# Substitutions in a minibinder against a Bacillus DinB-like protein

The target was a DinB-like domain-containing protein from an unclassified Bacillus.

Target sequence: MLSQLKSIREDLMRCIMEFTEEQFNQKPAEDRWSAAQVAHHLYTTEKQIVGSLRESLELESEKAEERDFSFIVDRTRKVKSETEPPAQFLEKQDVCALLLESRENLEQLVKKEGEEAFINKSIEDEAFGRMSLKNLVDFIGFHEKRHTAQIDEIKSEII

Starting minibinder: MPEEERAAEIIERAEDIILFLLDNPGNPLRALRFFVRVYDIMEDLDEAERAVARLERRRAEARASGRSSPERLDEILEDVEEALR

Predicted starting complex, target first:
């Protein structure tokens, strides 16, 4: 579980390090995110998921069937986004510190609760059904791989 | 069309919606839960297709209006959530 996330994070960091601060914040077009915005989005998503994992681990729940979210890594499947996050200059050091913070929180939670708890517990909603906590961790990895590919695309266009 | 092909098409369409939602700001848990829900209702392909088609329609409306804000995407998911209750 954590070793796969480590490998994915290493690829992300390698990609980010190739940008200058100006390139990191340069949007390839008015309707496209900068690498900084994409990386910050990874942080906010992971933070939300970790919060939900922490809450769910404190509850009684049933084991859920494992789902395959690996389709998320396929960056060729996209719809051009028209959503514009607020423009903001983000220093690489600050974004990387945020990414480290959210990852450390995830790692602490997995080490405290053990991998079996993630496999055997779920998040459940009357309207949406049941999803294993392990599937949420897998999603973090697939989502990060998807957006690392997006950052790499931005690199090829700017650098 | 054979049931297996129809089910695969419905899943692929649901995946495309999830990828759209994940490429935008919003609540990632709602997007993932919707995907799981589609899998759970696949015993009734008509119901599963209606759920996916509802999101596809809302996505098309959002793009046509040029208003793919986080609040708009959350409204789309809330509407589908109500339809699935």
């Amino acid at each position: 579980m954590l070793s796969q996330l480590k490998s994915i994070r290493e690829d992300l960091m390698r990609c980010i390090m190739e940008f200058t601060e100006e390139q990191f914040n340069q949007k390839p077009a008015e309707d496209r995110w900068s690498a900084a915005q994409v990386a910050h989005h990874l942080y906010t998503t992971e933070k939300q998921i970790v919060g939900s994992l922490r809450e769910s681990l404190e509850l009684e729940s049933e084991k859920a069937e494992e789902r395959d979210f690996s389709f998320i890594v396929d960056r060729t499947r996209k719809v051009k986004s028209e959503t514009e996050p607020p423009a903001q200059f983000l220093e690489k050091q600050d974004v990387c510190a945020l990414l480290l913070e959210s990852r450390e929180n995830l790692e602490q939670l997995v080490k405290k609760e053990g991998e079996e708890a993630f496999i055997n517990k779920s998040i459940e909603d009357e309207a949406f059904g049941r999803m294993s906590l392990k599937n949420l961790v897998d999603f973090i990895g697939f989502h990060e791989k998807r957006h690392t590919a997006q950052i790499d695309e931005i690199k090829s266009e700017i650098i | 069309m054979p049931e297996e092909e129809r089910a695969a098409e419905i899943i692929e369409r649901a995946e495309d919606i999830i990828l759209f939602l994940l490429d935008n700001p919003g609540n990632p848990l709602r997007a993932l839960r919707f995907f799981v829900r589609v899998y759970d209702i696949m015993e009734d392909l008509d119901e599963a297709e209606r759920a996916v088609a509802r999101l596809e329609r809302r996505r098309a409306e959002a793009r046509a209006s040029g208003r793919s804000s986080p609040e708009r995407l959350d409204e789309i998911l809330e509407d589908v959530e109500e339809a699935l209750r």

Structures and outcomes alike were computed, so every verdict came from a predicted interface rather than a laboratory measurement.

## L19K

The substitution L19K, in the binder's first helix, was predicted to be neutral. Leu19 had rested against the target's Phe71, Ile72, Arg77 and Arg146. Lysine kept Phe71 and formed a salt bridge to target Asp74, but its positive charge sat near Arg146, and the binder's Glu12 and Glu15 lost hold of Arg77. These gains and losses may have cancelled out. The starting design remained the parent sequence, the best so far and the basis for the next mutant.

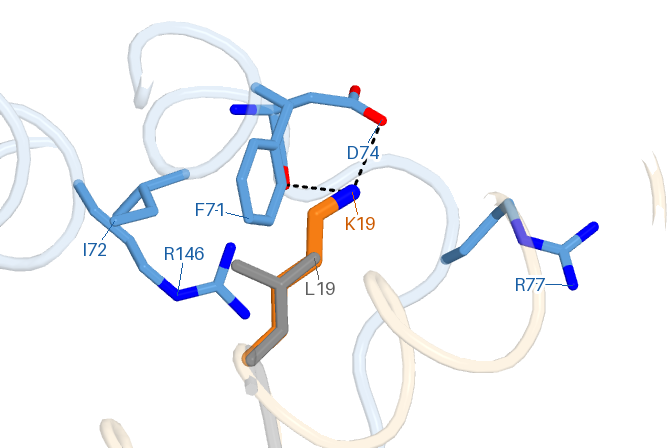
L19K, with the old side chain in gray, the new one in orange, and target residues Phe71, Ile72, Asp74, Arg77 and Arg146 in blue. Here and below, any dashes link polar atoms that lie close in one sampled model; the text follows the consensus of the predictions, so the two can differ.

## R63L

Computed binding hardly moved with R63L, in the third helix, and the substitution was not kept. Leucine touched target Val79 just as arginine had, although binder Ser68 lost contact with target Glu82 and Thr83. In this background, the charge at position 63 seemed dispensable.

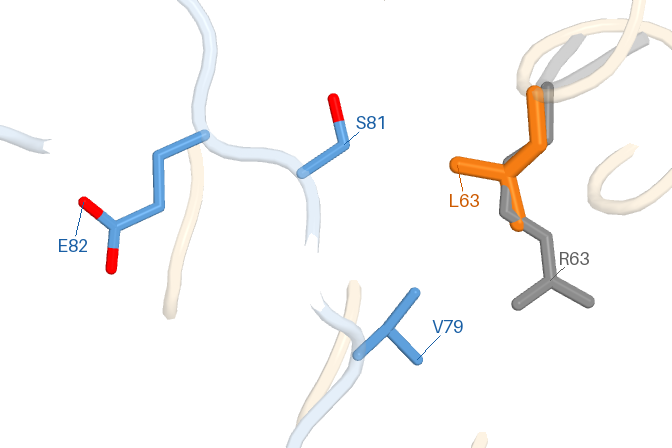
R63L beside target Val79, Ser81 and Glu82.

## D40R

D40R, a charge reversal in the second helix, was predicted to weaken binding and was dropped. Asp40 had formed a salt bridge with target Arg67, whereas the new arginine lay against target Phe128 and Gly129. Those contacts probably could not make up for the lost charge pair.

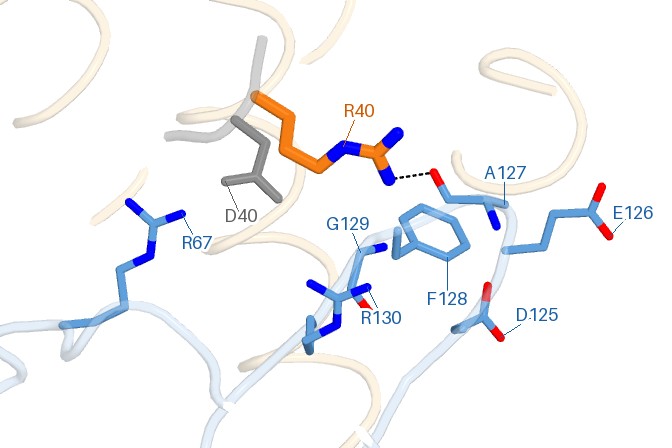
D40R with target Arg67 and the stretch from Asp125 to Arg130.

## R85D

Reversing the charge of the binder's C-terminal residue with R85D was predicted to be harmless, and the parent sequence stayed as it was. Both side chains only grazed target Ala127, which likely left little to gain or lose.

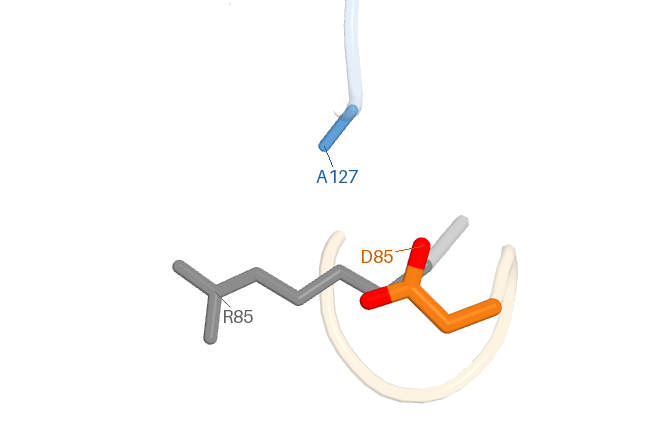
R85D next to target Ala127.

## N24D

N24D, in the loop after the first helix, was predicted to be highly deleterious and was discarded. Asn24 had made hydrogen bonds to target Ser81 and Thr83. The mutant could not be placed reliably on the target, so it offered no contacts to compare. Aspartate resembles asparagine in shape, but it is charged and its side chain cannot donate a hydrogen bond, and either difference could have mattered.

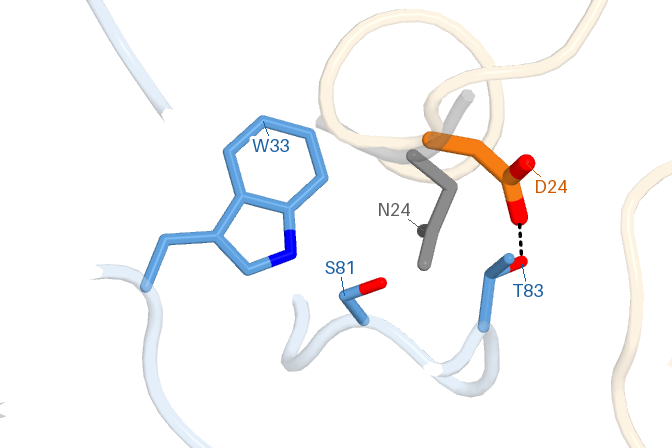
N24D among target Trp33, Ser81 and Thr83.

## Y39Q

With Y39Q, in the second helix, computed binding went up sharply. Tyr39 had only brushed target Arg67, while the slimmer, more flexible glutamine formed a hydrogen bond with it. Elsewhere, binder Gly26 and Pro28 reached target Gln48, and binder Val36 met target Phe69. The benefit may have come from the new bond, from a better fit once the bulky ring was gone, or from both. This mutant became the parent sequence.

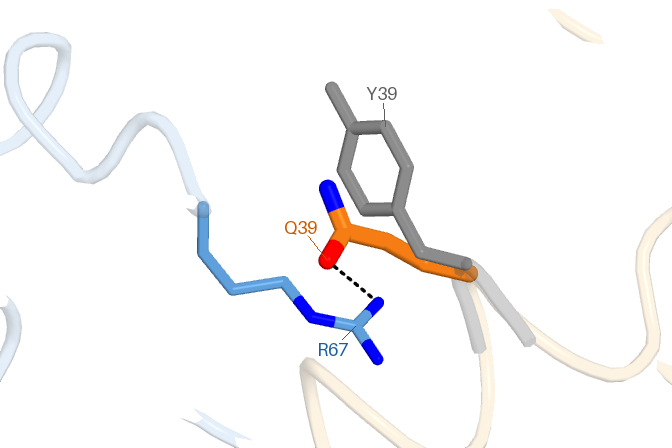
Y39Q alongside target Arg67.

## N24Q, Q39R and E78R

Together, N24Q, Q39R and E78R were predicted to strengthen binding. In the binder's loop, the longer Gln24 kept a hydrogen bond to target Thr83 and added bonds to the backbone of Glu82 and Thr83. Arg39 gave up the bond to target Arg67, and position 78, in the fourth helix, had no lasting contact before or after.

Gln24 offered the most visible explanation, but no substitution was tested alone. The result also suggested that the hydrogen bond from position 39 was not essential. All three were carried into the new parent sequence.

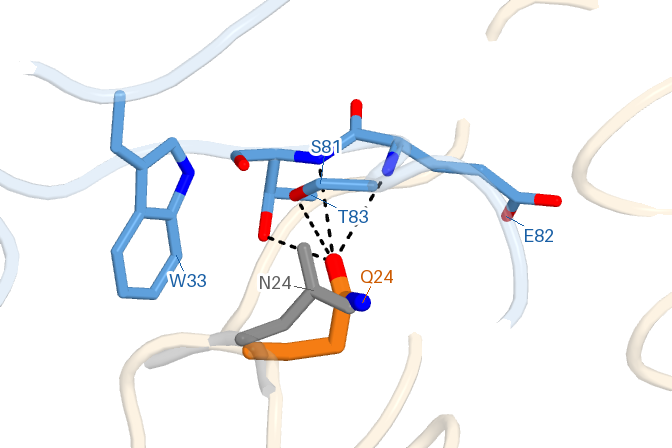
N24Q with target Trp33, Ser81, Glu82 and Thr83.

## E15D, L29F and R59K

The mutant combining E15D, L29F and R59K ranked worse and was set aside. In the first helix, the shorter Asp15 still touched target Phe71 but lost the salt bridge to Arg77. In the second, Phe29 kept target Leu136 and traded Ile123 for Ile49 and Ser52. In the third, Lys59 let go of target Glu82. Binder Asp23 also parted from target Arg75, so lost salt bridges were a plausible cause, though no one substitution could be blamed.

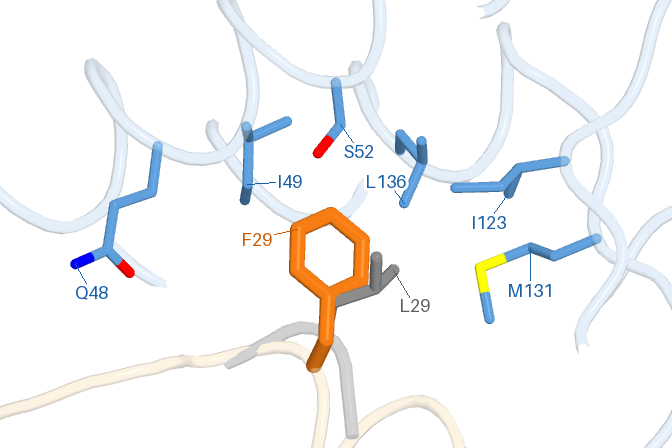
L29F near target Ile49, Ser52, Ile123 and Leu136.

## E12T, D23E and F35E

Computed binding fell steeply with E12T, D23E and F35E, and none was kept. The contacts did little to explain why. In the first helix, Thr12 retained a backbone hydrogen bond to target Arg77, and Glu23 still paired with target Arg75 and Arg146. In the second, Glu35 lay against target Phe69 and Phe71, as Phe35 had. Placing a carboxylate against those nonpolar rings may have been costly, as may lengthening the side chain at position 23.

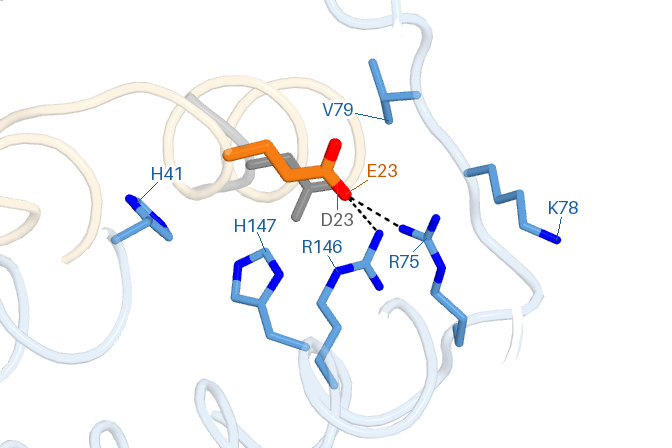
D23E with target residues including His41, Arg75, Arg146 and His147.

## I18E, L19I and D23E

Three substitutions in the first helix, I18E, L19I and D23E, were jointly predicted to be very harmful and were rejected. No dependable bound structure emerged. In the parent sequence, Ile18 and Leu19 both leaned on target Phe71, so a charge at 18 or different branching at 19 could have spoiled that hydrophobic patch. D23E, shared with the previous mutant, was also a suspect.

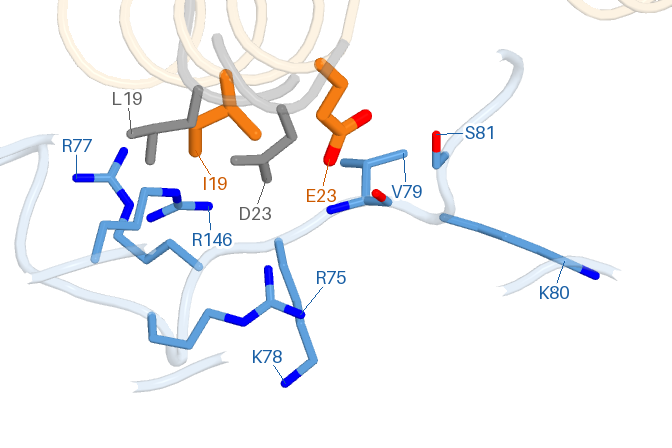
D23E and L19I, overlaid on the parent sequence's pose, near target Arg75, Arg77, Val79 and Arg146.

## L22I

L22I, near the end of the first helix, was predicted to be neutral and left the parent sequence unchanged. Like leucine, isoleucine nestled against target Ile72 and Phe139, and it also touched His143. The hydrogen bonds to target His41 and His143 came from the binder's backbone and survived the swap. Either hydrophobic shape apparently fitted.

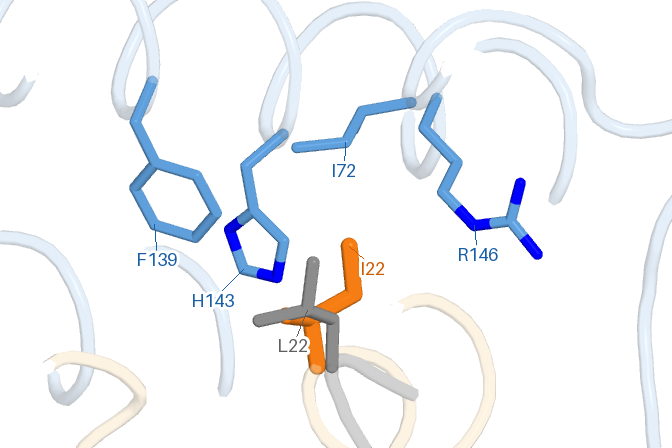
L22I amid target Ile72, Phe139, His143 and Arg146.

## D23W

The single substitution D23W ranked far worse and was not adopted. Tryptophan spread across target Trp33, Val79, Ser81, His147 and Gln150, but the aspartate's salt bridges to Arg75 and Arg146 vanished. Broad contact was seemingly a poor exchange for a negative charge beside two arginines.

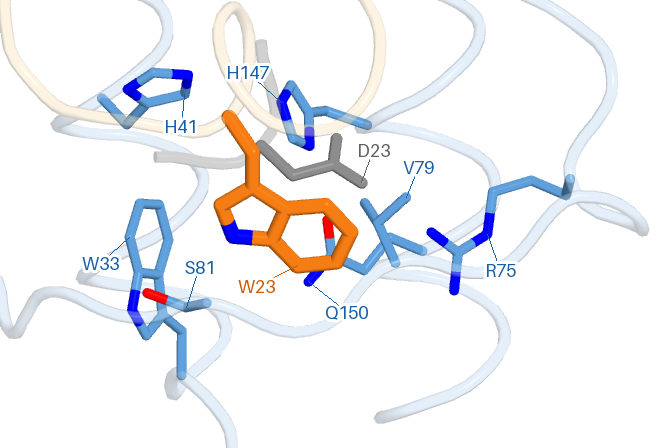
D23W with target residues including Trp33, Arg75, Val79, His147 and Gln150.

## F35W

Enlarging an aromatic side chain in the second helix with F35W was predicted to be harmless, though it was not carried forward. Tryptophan met target Phe69 and Phe71 as phenylalanine had, suggesting that this patch had room for a bigger ring but did not reward it.

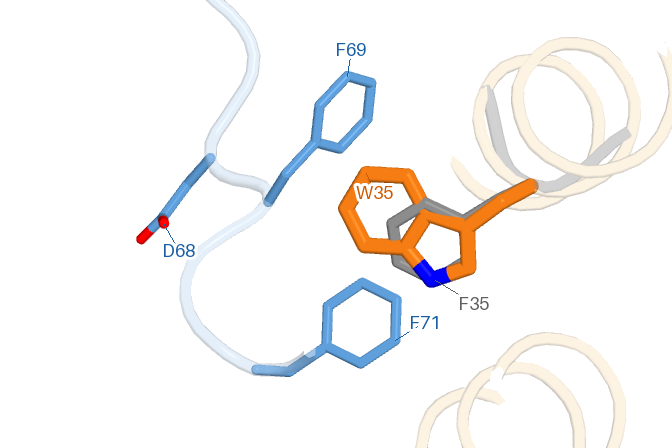
F35W beside target Asp68, Phe69 and Phe71.

## D23Y

D23Y was predicted to weaken binding greatly, so the parent sequence stood. Tyrosine replaced the salt bridges to target Arg75 and Arg146 with hydrogen bonds, and touched Trp33, Val79, Ser81 and His147. The binder's neighbouring Gln24 lost its bonds to the target backbone. As with tryptophan, a large neutral ring probably left the arginines without a countercharge and disturbed the adjoining binder loop.

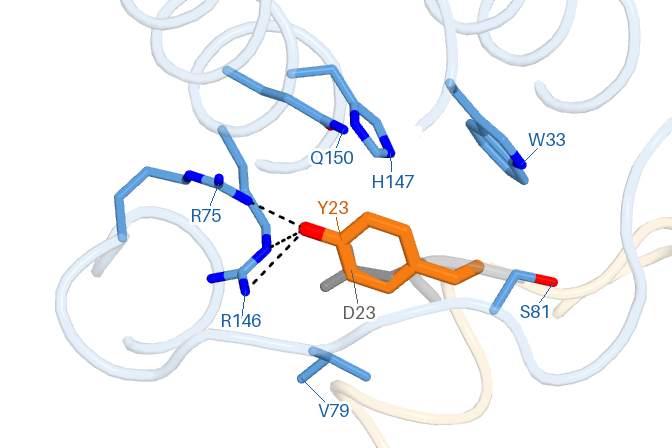
D23Y with target residues including Trp33, Arg75, Ser81 and Arg146.

## E15L, F35M and R63H

The combination of E15L, F35M and R63H was predicted to be strongly deleterious and was discarded. Its placement on the target was too uncertain to yield contacts. In the parent sequence, Glu15 had paired with target Arg77, Phe35 had sat against target Phe69 and Phe71, and Arg63 had paired with target Glu82. Removing those charges along with an aromatic ring could account for the drop, but their shares remained unknown.

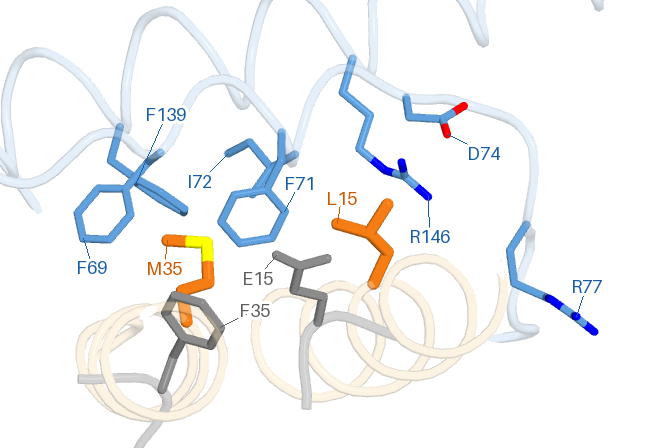
F35M and E15L near target Phe69, Phe71, Ile72 and Arg77.

## The resulting design

The best design overall carried N24Q, Y39R and E78R, and its predicted binding ranked far better than that of the start.

Final sequence: MPEEERAAEIIERAEDIILFLLDQPGNPLRALRFFVRVRDIMEDLDEAERAVARLERRRAEARASGRSSPERLDEILRDVEEALR

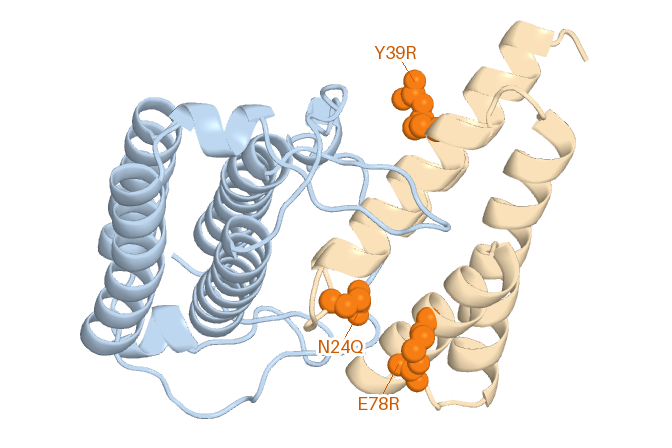
The whole final complex, with the target in pale blue, the binder in pale orange, and the side chains changed by N24Q, Y39R and E78R as orange spheres.

## What this target wanted from a binder

The predictions favored acidic side chains facing the target's arginines. The clearest case was binder Asp23, paired with Arg75 and Arg146: aromatic replacements ranked far worse, as did both combinations containing glutamate, which was never tested alone. Binder Asp40 was preferred to arginine opposite target Arg67, while binder Glu15 and Asp16 paired with target Arg77.

They also favored a hydrophobic face, with binder Ile18, Leu19, Leu22, Leu32 and Phe35 covering target Phe69, Phe71, Ile72 and Phe139. Isoleucine at 22, tryptophan at 35 and even lysine at 19 were tolerated without gain. In the binder's loop, position 24 appeared to need a neutral amide that could hydrogen bond around target Thr83. At position 39, glutamine far outranked tyrosine, and the best design carried another flexible polar residue, arginine.

The predictions argued against a bulky ring at binder position 23, aspartate at 24 and arginine at 40. More tentatively, since the evidence came from combined substitutions, they discouraged acids at 18 and 35 and the loss of the salt bridges to target Arg77 and Glu82.